Engineer: The target is a GDSL esterase/lipase from Prunus, possibly one domain of it: MSSCDISKILLNYYCTAQLSYLQDFAVVTKFIIKQLAVDLERIYGLGVGKIAVTAIGPLGCLPRMTSFLSYQNCSEVANLVSIFHNQILRQKVEELNKETKKSSFVILDLYNASLSAIMLPKHHQGYSTLQINPLKPCCVGVSNEYSCGSVDESGAKKYTVCDKPKLSFFWDTIHPSQNGWHEVYSAIKSSLRQLYL

The starting nanobody, numbered sequentially along its chain, is: QVQLAESGGGLVQPGGSLRLSCSASGGTGLLDYMGWYRQAPGKQRELVASIDMGPSGPTNYADSVKGRFTISRDNVEKRVYLEMNNLKPEDTAVYYCNALVFFRDYWGQGTQVTVSS

This is the structural model for those sequences.
Amino acid sequence: MSSCDISKILLNYYCTAQLSYLQDFAVVTKFIIKQLAVDLERIYGLGVGKIAVTAIGPLGCLPRMTSFLSYQNCSEVANLVSIFHNQILRQKVEELNKETKKSSFVILDLYNASLSAIMLPKHHQGYSTLQINPLKPCCVGVSNEYSCGSVDESGAKKYTVCDKPKLSFFWDTIHPSQNGWHEVYSAIKSSLRQLYL
Amino acid sequence: QVQLAESGGGLVQPGGSLRLSCSASGGTGLLDYMGWYRQAPGKQRELVASIDMGPSGPTNYADSVKGRFTISRDNVEKRVYLEMNNLKPEDTAVYYCNALVFFRDYWGQGTQVTVSS
């Protein structure tokens, strides 16, 4: 998976946009949301009564970003990208729901679900996460040249795996662990239930 | 394209000081971090210092340079500085400016720092 993996369409635009100023970011975001809205209307027109729309998680908290500060802080700029995108998305979803005069589109709030799962201490099988750096991935390459699962030309492992994978939120630099996905799902479960109304 | 322009390397005696500078230009609208890496002959490139280019500006330092090196920035000009004090022979390396712009790394061409009597 590439480092721009979390919302492939969104990340591809932002990763390649070469934005000179923050104003350019707003233009790109509105373009992306406009294209998404066209697709959502198309799906709705196929007779789908309830449609889940995924907000973007806190991109600044991915270990791919936080490794620059030794996993101590989330990137403020990358999280502002997520926040602004999600604000524009919410505005557009509200417009679409007004146009259909129904609650046809349900936002899945991955931003707050993921942030809460990362930042709040949890108990798991007698362990507290208070002592575990929540931003640090369980599986990392031994250097900048290697990633989780890397081997060199001799077949030697060039990555390490943490002692307690079940306590980690992140598996590698961009993926939640099984526990991480479970925590996110638990936080958005009520939103998913709205799809049955 | 993001372009990094760095300067300030040179030859200095042990105990001396140098100041490195690097500016980022081009597609810097989503500039997250800037920092410095170094590479001595026969060794892997290692982080020296980094700084968040967002409002609060937290920093990170390699243990080997804490207390001797200071990273600072000019957020408006998208510029970062490395003040290197009490330089030692083991600080001899090529120093590379690095910028992270929304998941993409960009690198300067490097500037040589040599600490010898």

Analyst: Every structure and binding outcome here is a computed prediction, with nothing measured experimentally.

Engineer: What does T59I do in the binder's CDR2?

Analyst: Predicted binding is about the same. Threonine and isoleucine both only graze the target's Leu69, so the greasier side chain seems to find little to bury. The starting design stays.

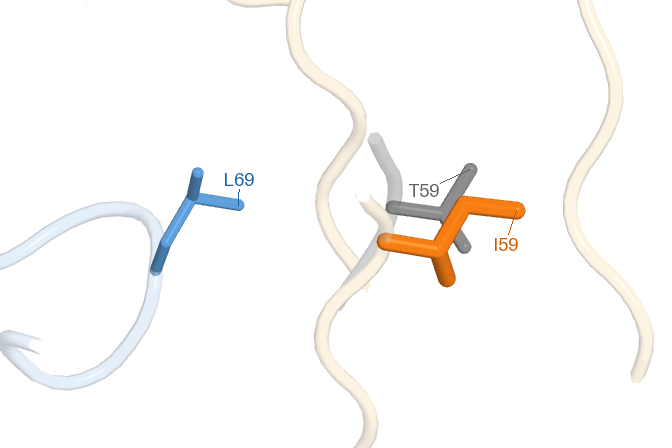
T59I beside the target's Leu69, with the old side chain gray, the new one orange and target residues blue. Here and below, any dashes link polar atoms that lie close in one sampled model; a bond that most other predictions lack is treated as absent in the text.

Engineer: How about F103I with R104N, in CDR3?

Analyst: The pair weakens predicted binding. The binder's Phe103 packs against the target's Cys4, Leu11, Cys15, Leu62, Arg64 and Met65, and its backbone hydrogen-bonds to Arg64. Isoleucine keeps only Cys15 and Met65, while position 104 remains peripheral. Backbone bonds from CDR1 to the target's Leu19 also go. Underfilling a largely hydrophobic pocket is a plausible cause, though the two replacements cannot be separated.

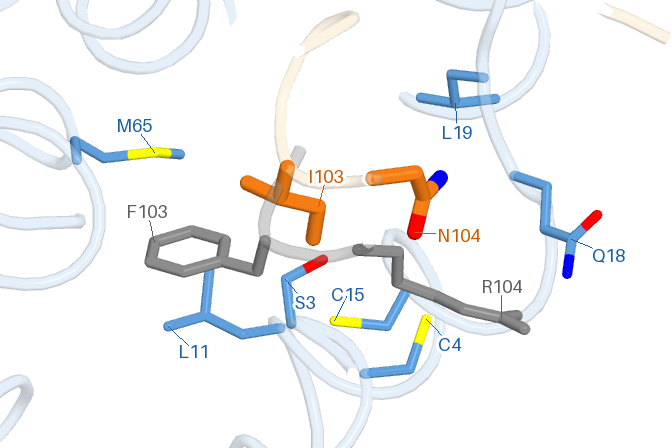
F103I and R104N with target residues including Cys4, Leu11, Cys15 and Met65.

Engineer: And R104F alone?

Analyst: Predicted binding is weaker. Phenylalanine packs on the target's Cys15, which arginine only brushes, but the binder's Gln1, Thr28 and Gly29 lose their backbone hydrogen bonds to the target's Gln18 and Leu19. The local gain may not pay for that rearrangement.

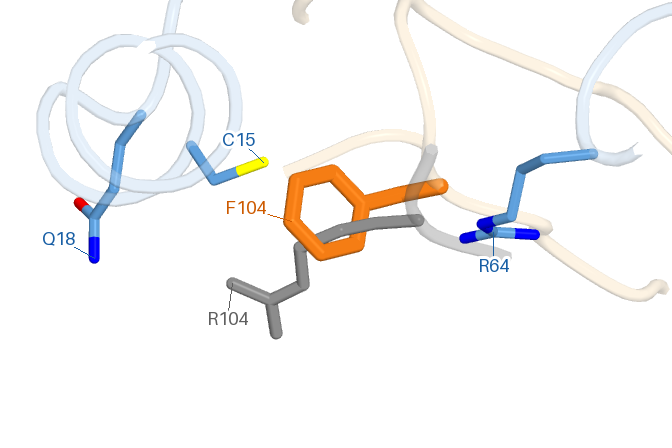
R104F with the target's Cys15, Gln18 and Arg64.

Engineer: What happens with G26F in CDR1?

Analyst: It gives weaker predicted binding. Gly26 lies at the edge of the target's Leu19 and Ser20, and the new ring finds no lasting contact. The same backbone bonds to Gln18 and Leu19 disappear, suggesting that the bulk disturbs the loop without adding a grip of its own.

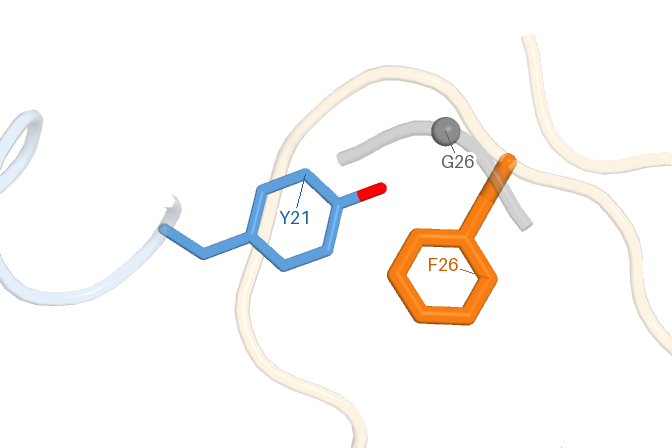
G26F near the target's Tyr21.

Engineer: What about P55Y in CDR2?

Analyst: Predicted binding hardly moves. Proline's packing on the target's Glu76 gives way to a backbone hydrogen bond, and the binder's Asp52 gains contact with that same residue. It looks like an even trade, and Pro55 stays.

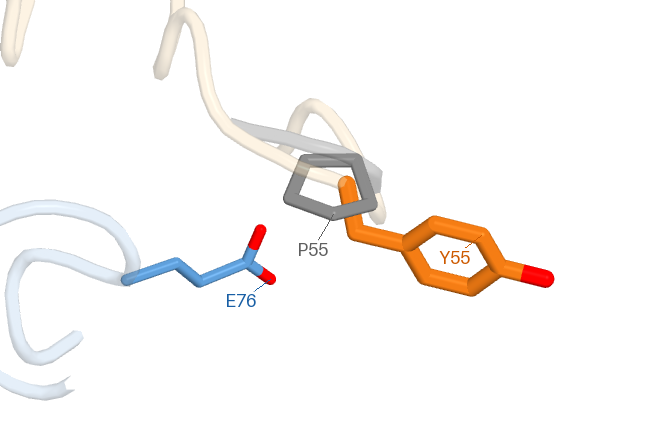
P55Y beside the target's Glu76.

Engineer: How does L30D fare in CDR1?

Analyst: Predicted binding is far weaker. Leu30 rests against the target's Leu19, Phe25 and Val81, a hydrophobic patch where burying a charged carboxylate would probably be costly. The variant has no reliable binding pose, so its new contacts cannot be described.

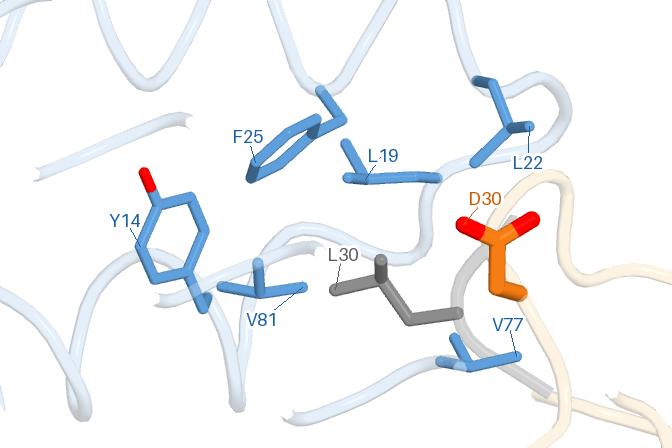
L30D laid onto the earlier design's pose, with target residues including Leu19, Phe25 and Val81.

Engineer: What does P58I do in CDR2?

Analyst: It strengthens predicted binding. Proline packs on the target's Leu69 and Asn73, whereas isoleucine packs on Gln72 and Asn73. The binder's Asp52 now contacts Leu69, and the backbone of its Thr59 hydrogen-bonds to Gln72. Replacing the rigid proline may let CDR2 settle along this target loop, outweighing the bonds CDR1 loses to Leu19 and Met65. This becomes the best design so far.

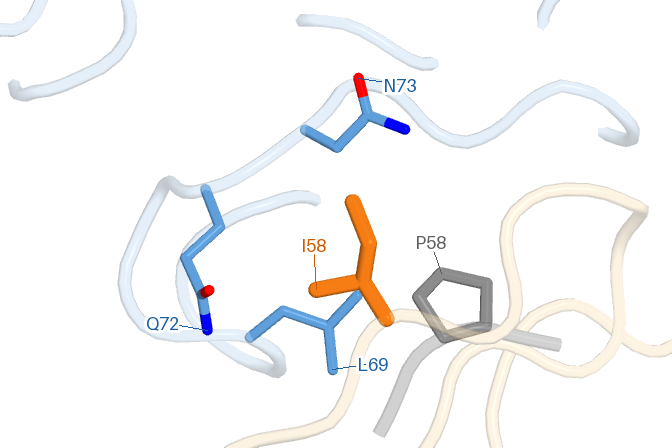
P58I with the target's Leu69, Gln72 and Asn73.

Engineer: With Ile58 in place, what about G54L in the same loop?

Analyst: Predicted binding becomes much weaker. Leucine packs on the target's Glu76 and Val77, where glycine only skims Glu76. However, the binder's Asp32 and Tyr33 stop packing on the target's Met65, and its Pro55 stops packing on Glu76. The side chain may act as a wedge, or the turn may need glycine's flexibility.

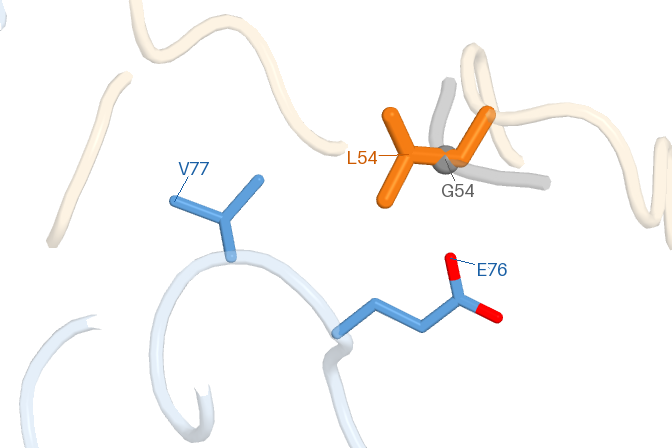
G54L with the target's Glu76 and Val77.

Engineer: And L31G in CDR1?

Analyst: Predicted binding is essentially unchanged, although the pose shifts. Leu31 has only a glancing contact with the target's Val77, so there seems little to lose. Glycine makes a backbone hydrogen bond to the target's Gln18, while the binder's Arg104 loses one to Cys15. Leu31 is kept.

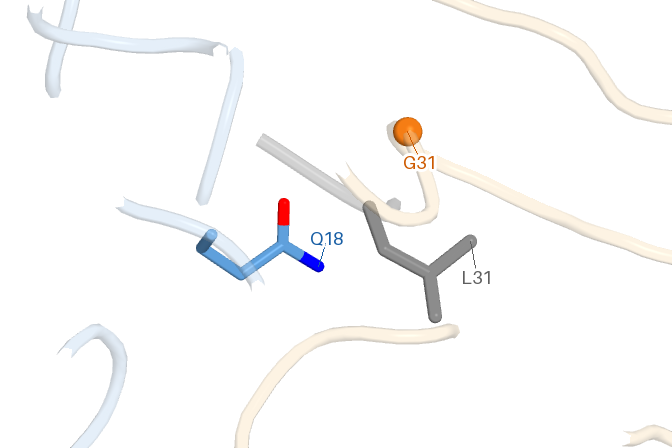
L31G near the target's Gln18.

Engineer: How about L100W in CDR3?

Analyst: The result is weaker predicted binding. Leucine packs on the target's Met65, and tryptophan reaches both Met65 and Phe68, with further contacts gained in CDR1. Those contacts do not explain the decline.

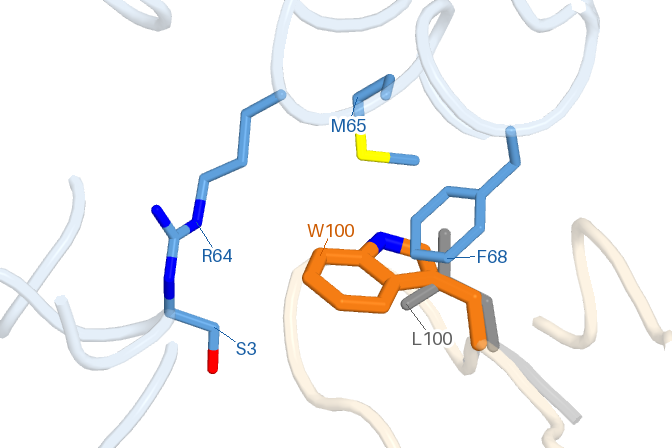
L100W with target residues including Arg64, Met65 and Phe68.

Engineer: What about D32E in CDR1 together with G54S in CDR2?

Analyst: Together they make predicted binding far weaker. Glutamate keeps aspartate's packing on the target's Met65 and hydrogen bond to Ser75, and adds Val77. Serine, like glycine, hardly meets Glu76. The binder's Pro55 loses its packing on Glu76, as it does with G54L, which hints that position 54 needs glycine. The longer acid at 32 could also contribute.

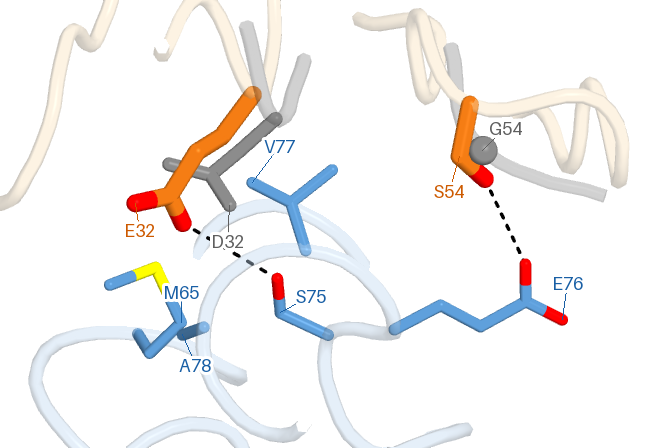
D32E and G54S with the target's Met65, Ser75, Glu76, Val77 and Ala78.

Engineer: What do G29F in CDR1 and N98L in CDR3 do?

Analyst: Predicted binding is stronger with this pair. Gly29 offers a backbone hydrogen bond to the target's Ser20, whereas phenylalanine packs on Ser20 and Tyr21. At 98, leucine contacts the target's Phe68 as asparagine does, but a nonpolar side chain may suit that ring better. The binder's Asp52 and Ser56 also gain hydrogen bonds, to Asn73 and Glu76 respectively. Neither replacement can take sole credit, and both enter the best design so far.

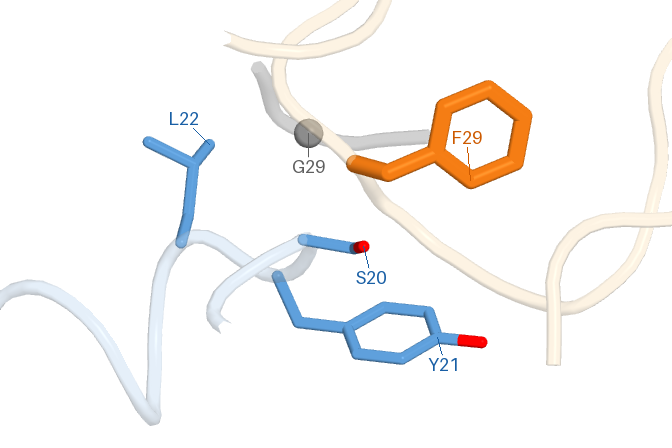
G29F with the target's Ser20, Tyr21 and Leu22.

Engineer: What if D52G in CDR2 is combined with L98N, restoring that asparagine?

Analyst: That weakens predicted binding. Glycine removes a negative charge near the target's Glu76, but gives up Asp52's packing on Leu69 and hydrogen bond to Asn73. Asn98 makes only faint contact with the target's Phe68, and the binder's Thr59 loses its bond to Gln72. Either replacement could be responsible.

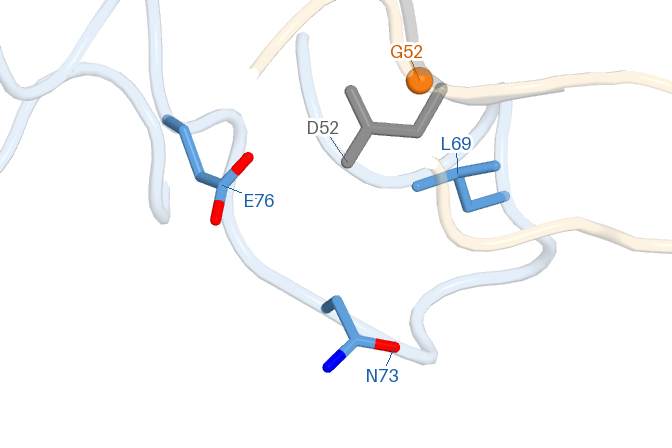
D52G with the target's Leu69, Asn73 and Glu76.

Engineer: And D52R by itself?

Analyst: Predicted binding is much weaker, although a positive charge near the target's Glu76 looks attractive. Arginine forms no salt bridge there, instead packing on the target's Leu69 and Ser75 and bonding to the backbone of Asn73 and Cys74. The binder's Asp32 and Tyr33 lose their packing on Met65, and Asp32 loses its bond to Ala78. The long side chain probably displaces CDR1.

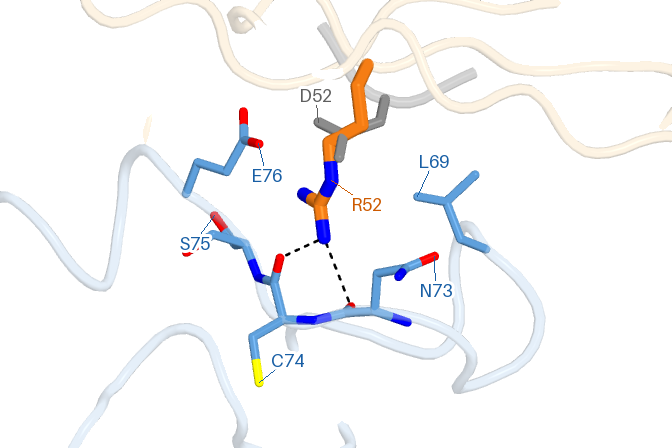
D52R with the target's Leu69, Asn73, Cys74, Ser75 and Glu76.

Engineer: How does S56N fare in CDR2?

Analyst: It leaves predicted binding weaker. Ser56 hydrogen-bonds through its backbone to the target's Glu76, which asparagine scarcely reaches. The binder's Asp52 and Thr59 also lose their bonds to Asn73 and Gln72, so the larger residue may unsettle the loop.

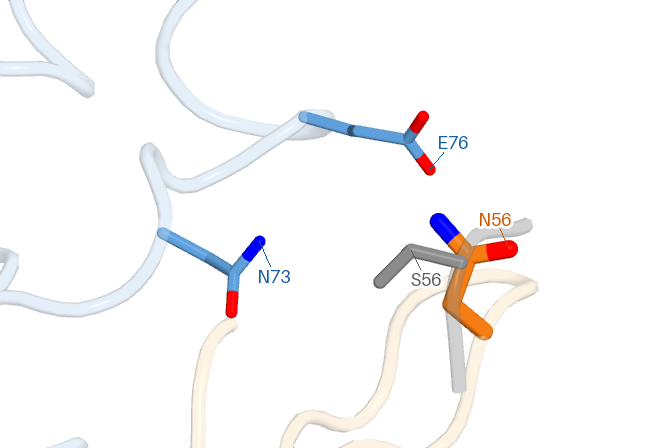
S56N with the target's Asn73 and Glu76.

Engineer: What about Y33N in CDR1 with I58P, restoring that proline?

Analyst: Predicted binding stays about level. Tyr33 packs on the target's Met65, Phe68, Leu69 and Ser75 and bonds to the Ser75 backbone, while asparagine only brushes Phe68 and Leu69. Proline keeps Asn73 but loses Gln72. Since Ile58 is favored earlier, removing the tyrosine may offset its loss, though that is uncertain. Neither replacement is kept.

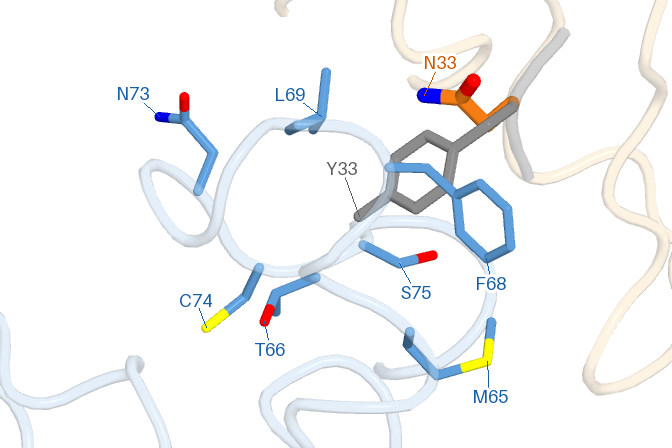
Y33N with target residues including Met65, Phe68, Leu69 and Ser75.

Engineer: And Y33A alone?

Analyst: Stronger binding is predicted. Of tyrosine's contacts, alanine keeps only the target's Phe68. However, the binder's Leu47 and Ser50 now pack on that ring, and its Asn60 bonds to the Phe68 backbone. Removing bulk seems to let Phe68 nestle against the nanobody, outweighing lost CDR2 bonds to Asn73 and Glu76. The replacement is carried forward.

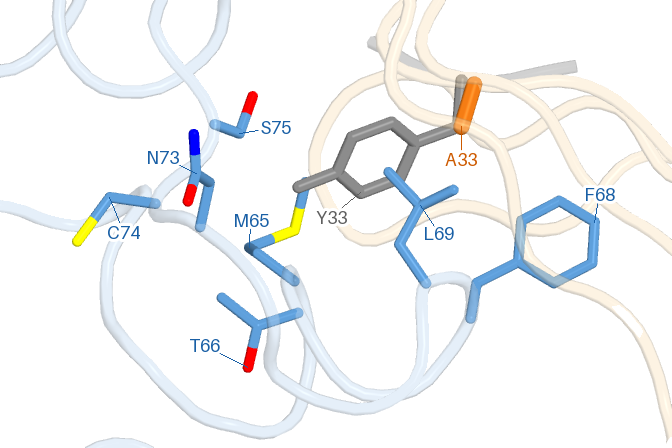
Y33A with target residues including Met65, Phe68, Leu69 and Ser75.

Engineer: Which design is best overall?

Analyst: The one carrying G29F, Y33A, P58I and N98L. Its modelled interface is confident, and its predicted binding is far stronger than at the start. Its sequence is: QVQLAESGGGLVQPGGSLRLSCSASGGTFLLDAMGWYRQAPGKQRELVASIDMGPSGITNYADSVKGRFTISRDNVEKRVYLEMNNLKPEDTAVYYCLALVFFRDYWGQGTQVTVSS

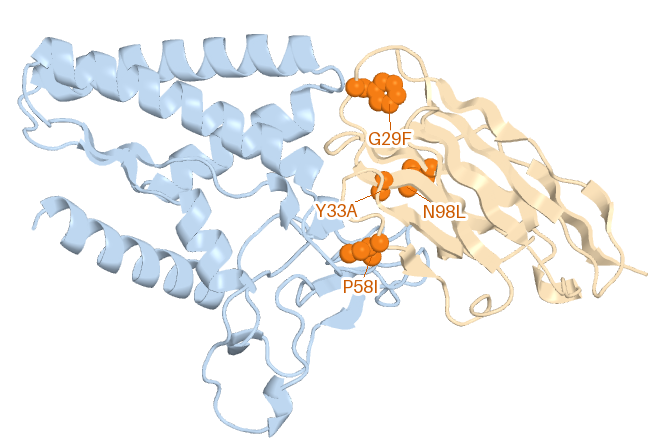
The whole final complex, with the target pale blue, the binder pale orange and side chains that differ from the start as orange spheres.

Engineer: What does this target want from a binder?

Analyst: The predictions favor hydrophobic anchors. The binder's Phe103 sits among the target's Leu11, Cys15, Leu62 and Met65, with Phe102 against Tyr14, Leu59 and Val81, and Leu30 against Phe25 and Val77. The target's Phe68 appears to want room and nonpolar neighbors, supplied by the binder's Ala33, Leu47, Leu98 and Leu100. At the edges, the favored design sets Phe29 against the target's Tyr21 and Ile58 against Gln72 and Asn73.

It also keeps polar links, from the binder's Asp32 to the target's Ser75 and Ala78 and from Asp105 to Arg64, though these are not tested in isolation. In CDR2, the predictions favor retaining the compact Asp52, Gly54 and Ser56. They argue against aspartate at binder position 30, arginine at 52, and bulky replacements at 26, 54, 100 and 104, where a larger side chain gives weaker predicted binding even when it touches more of the target.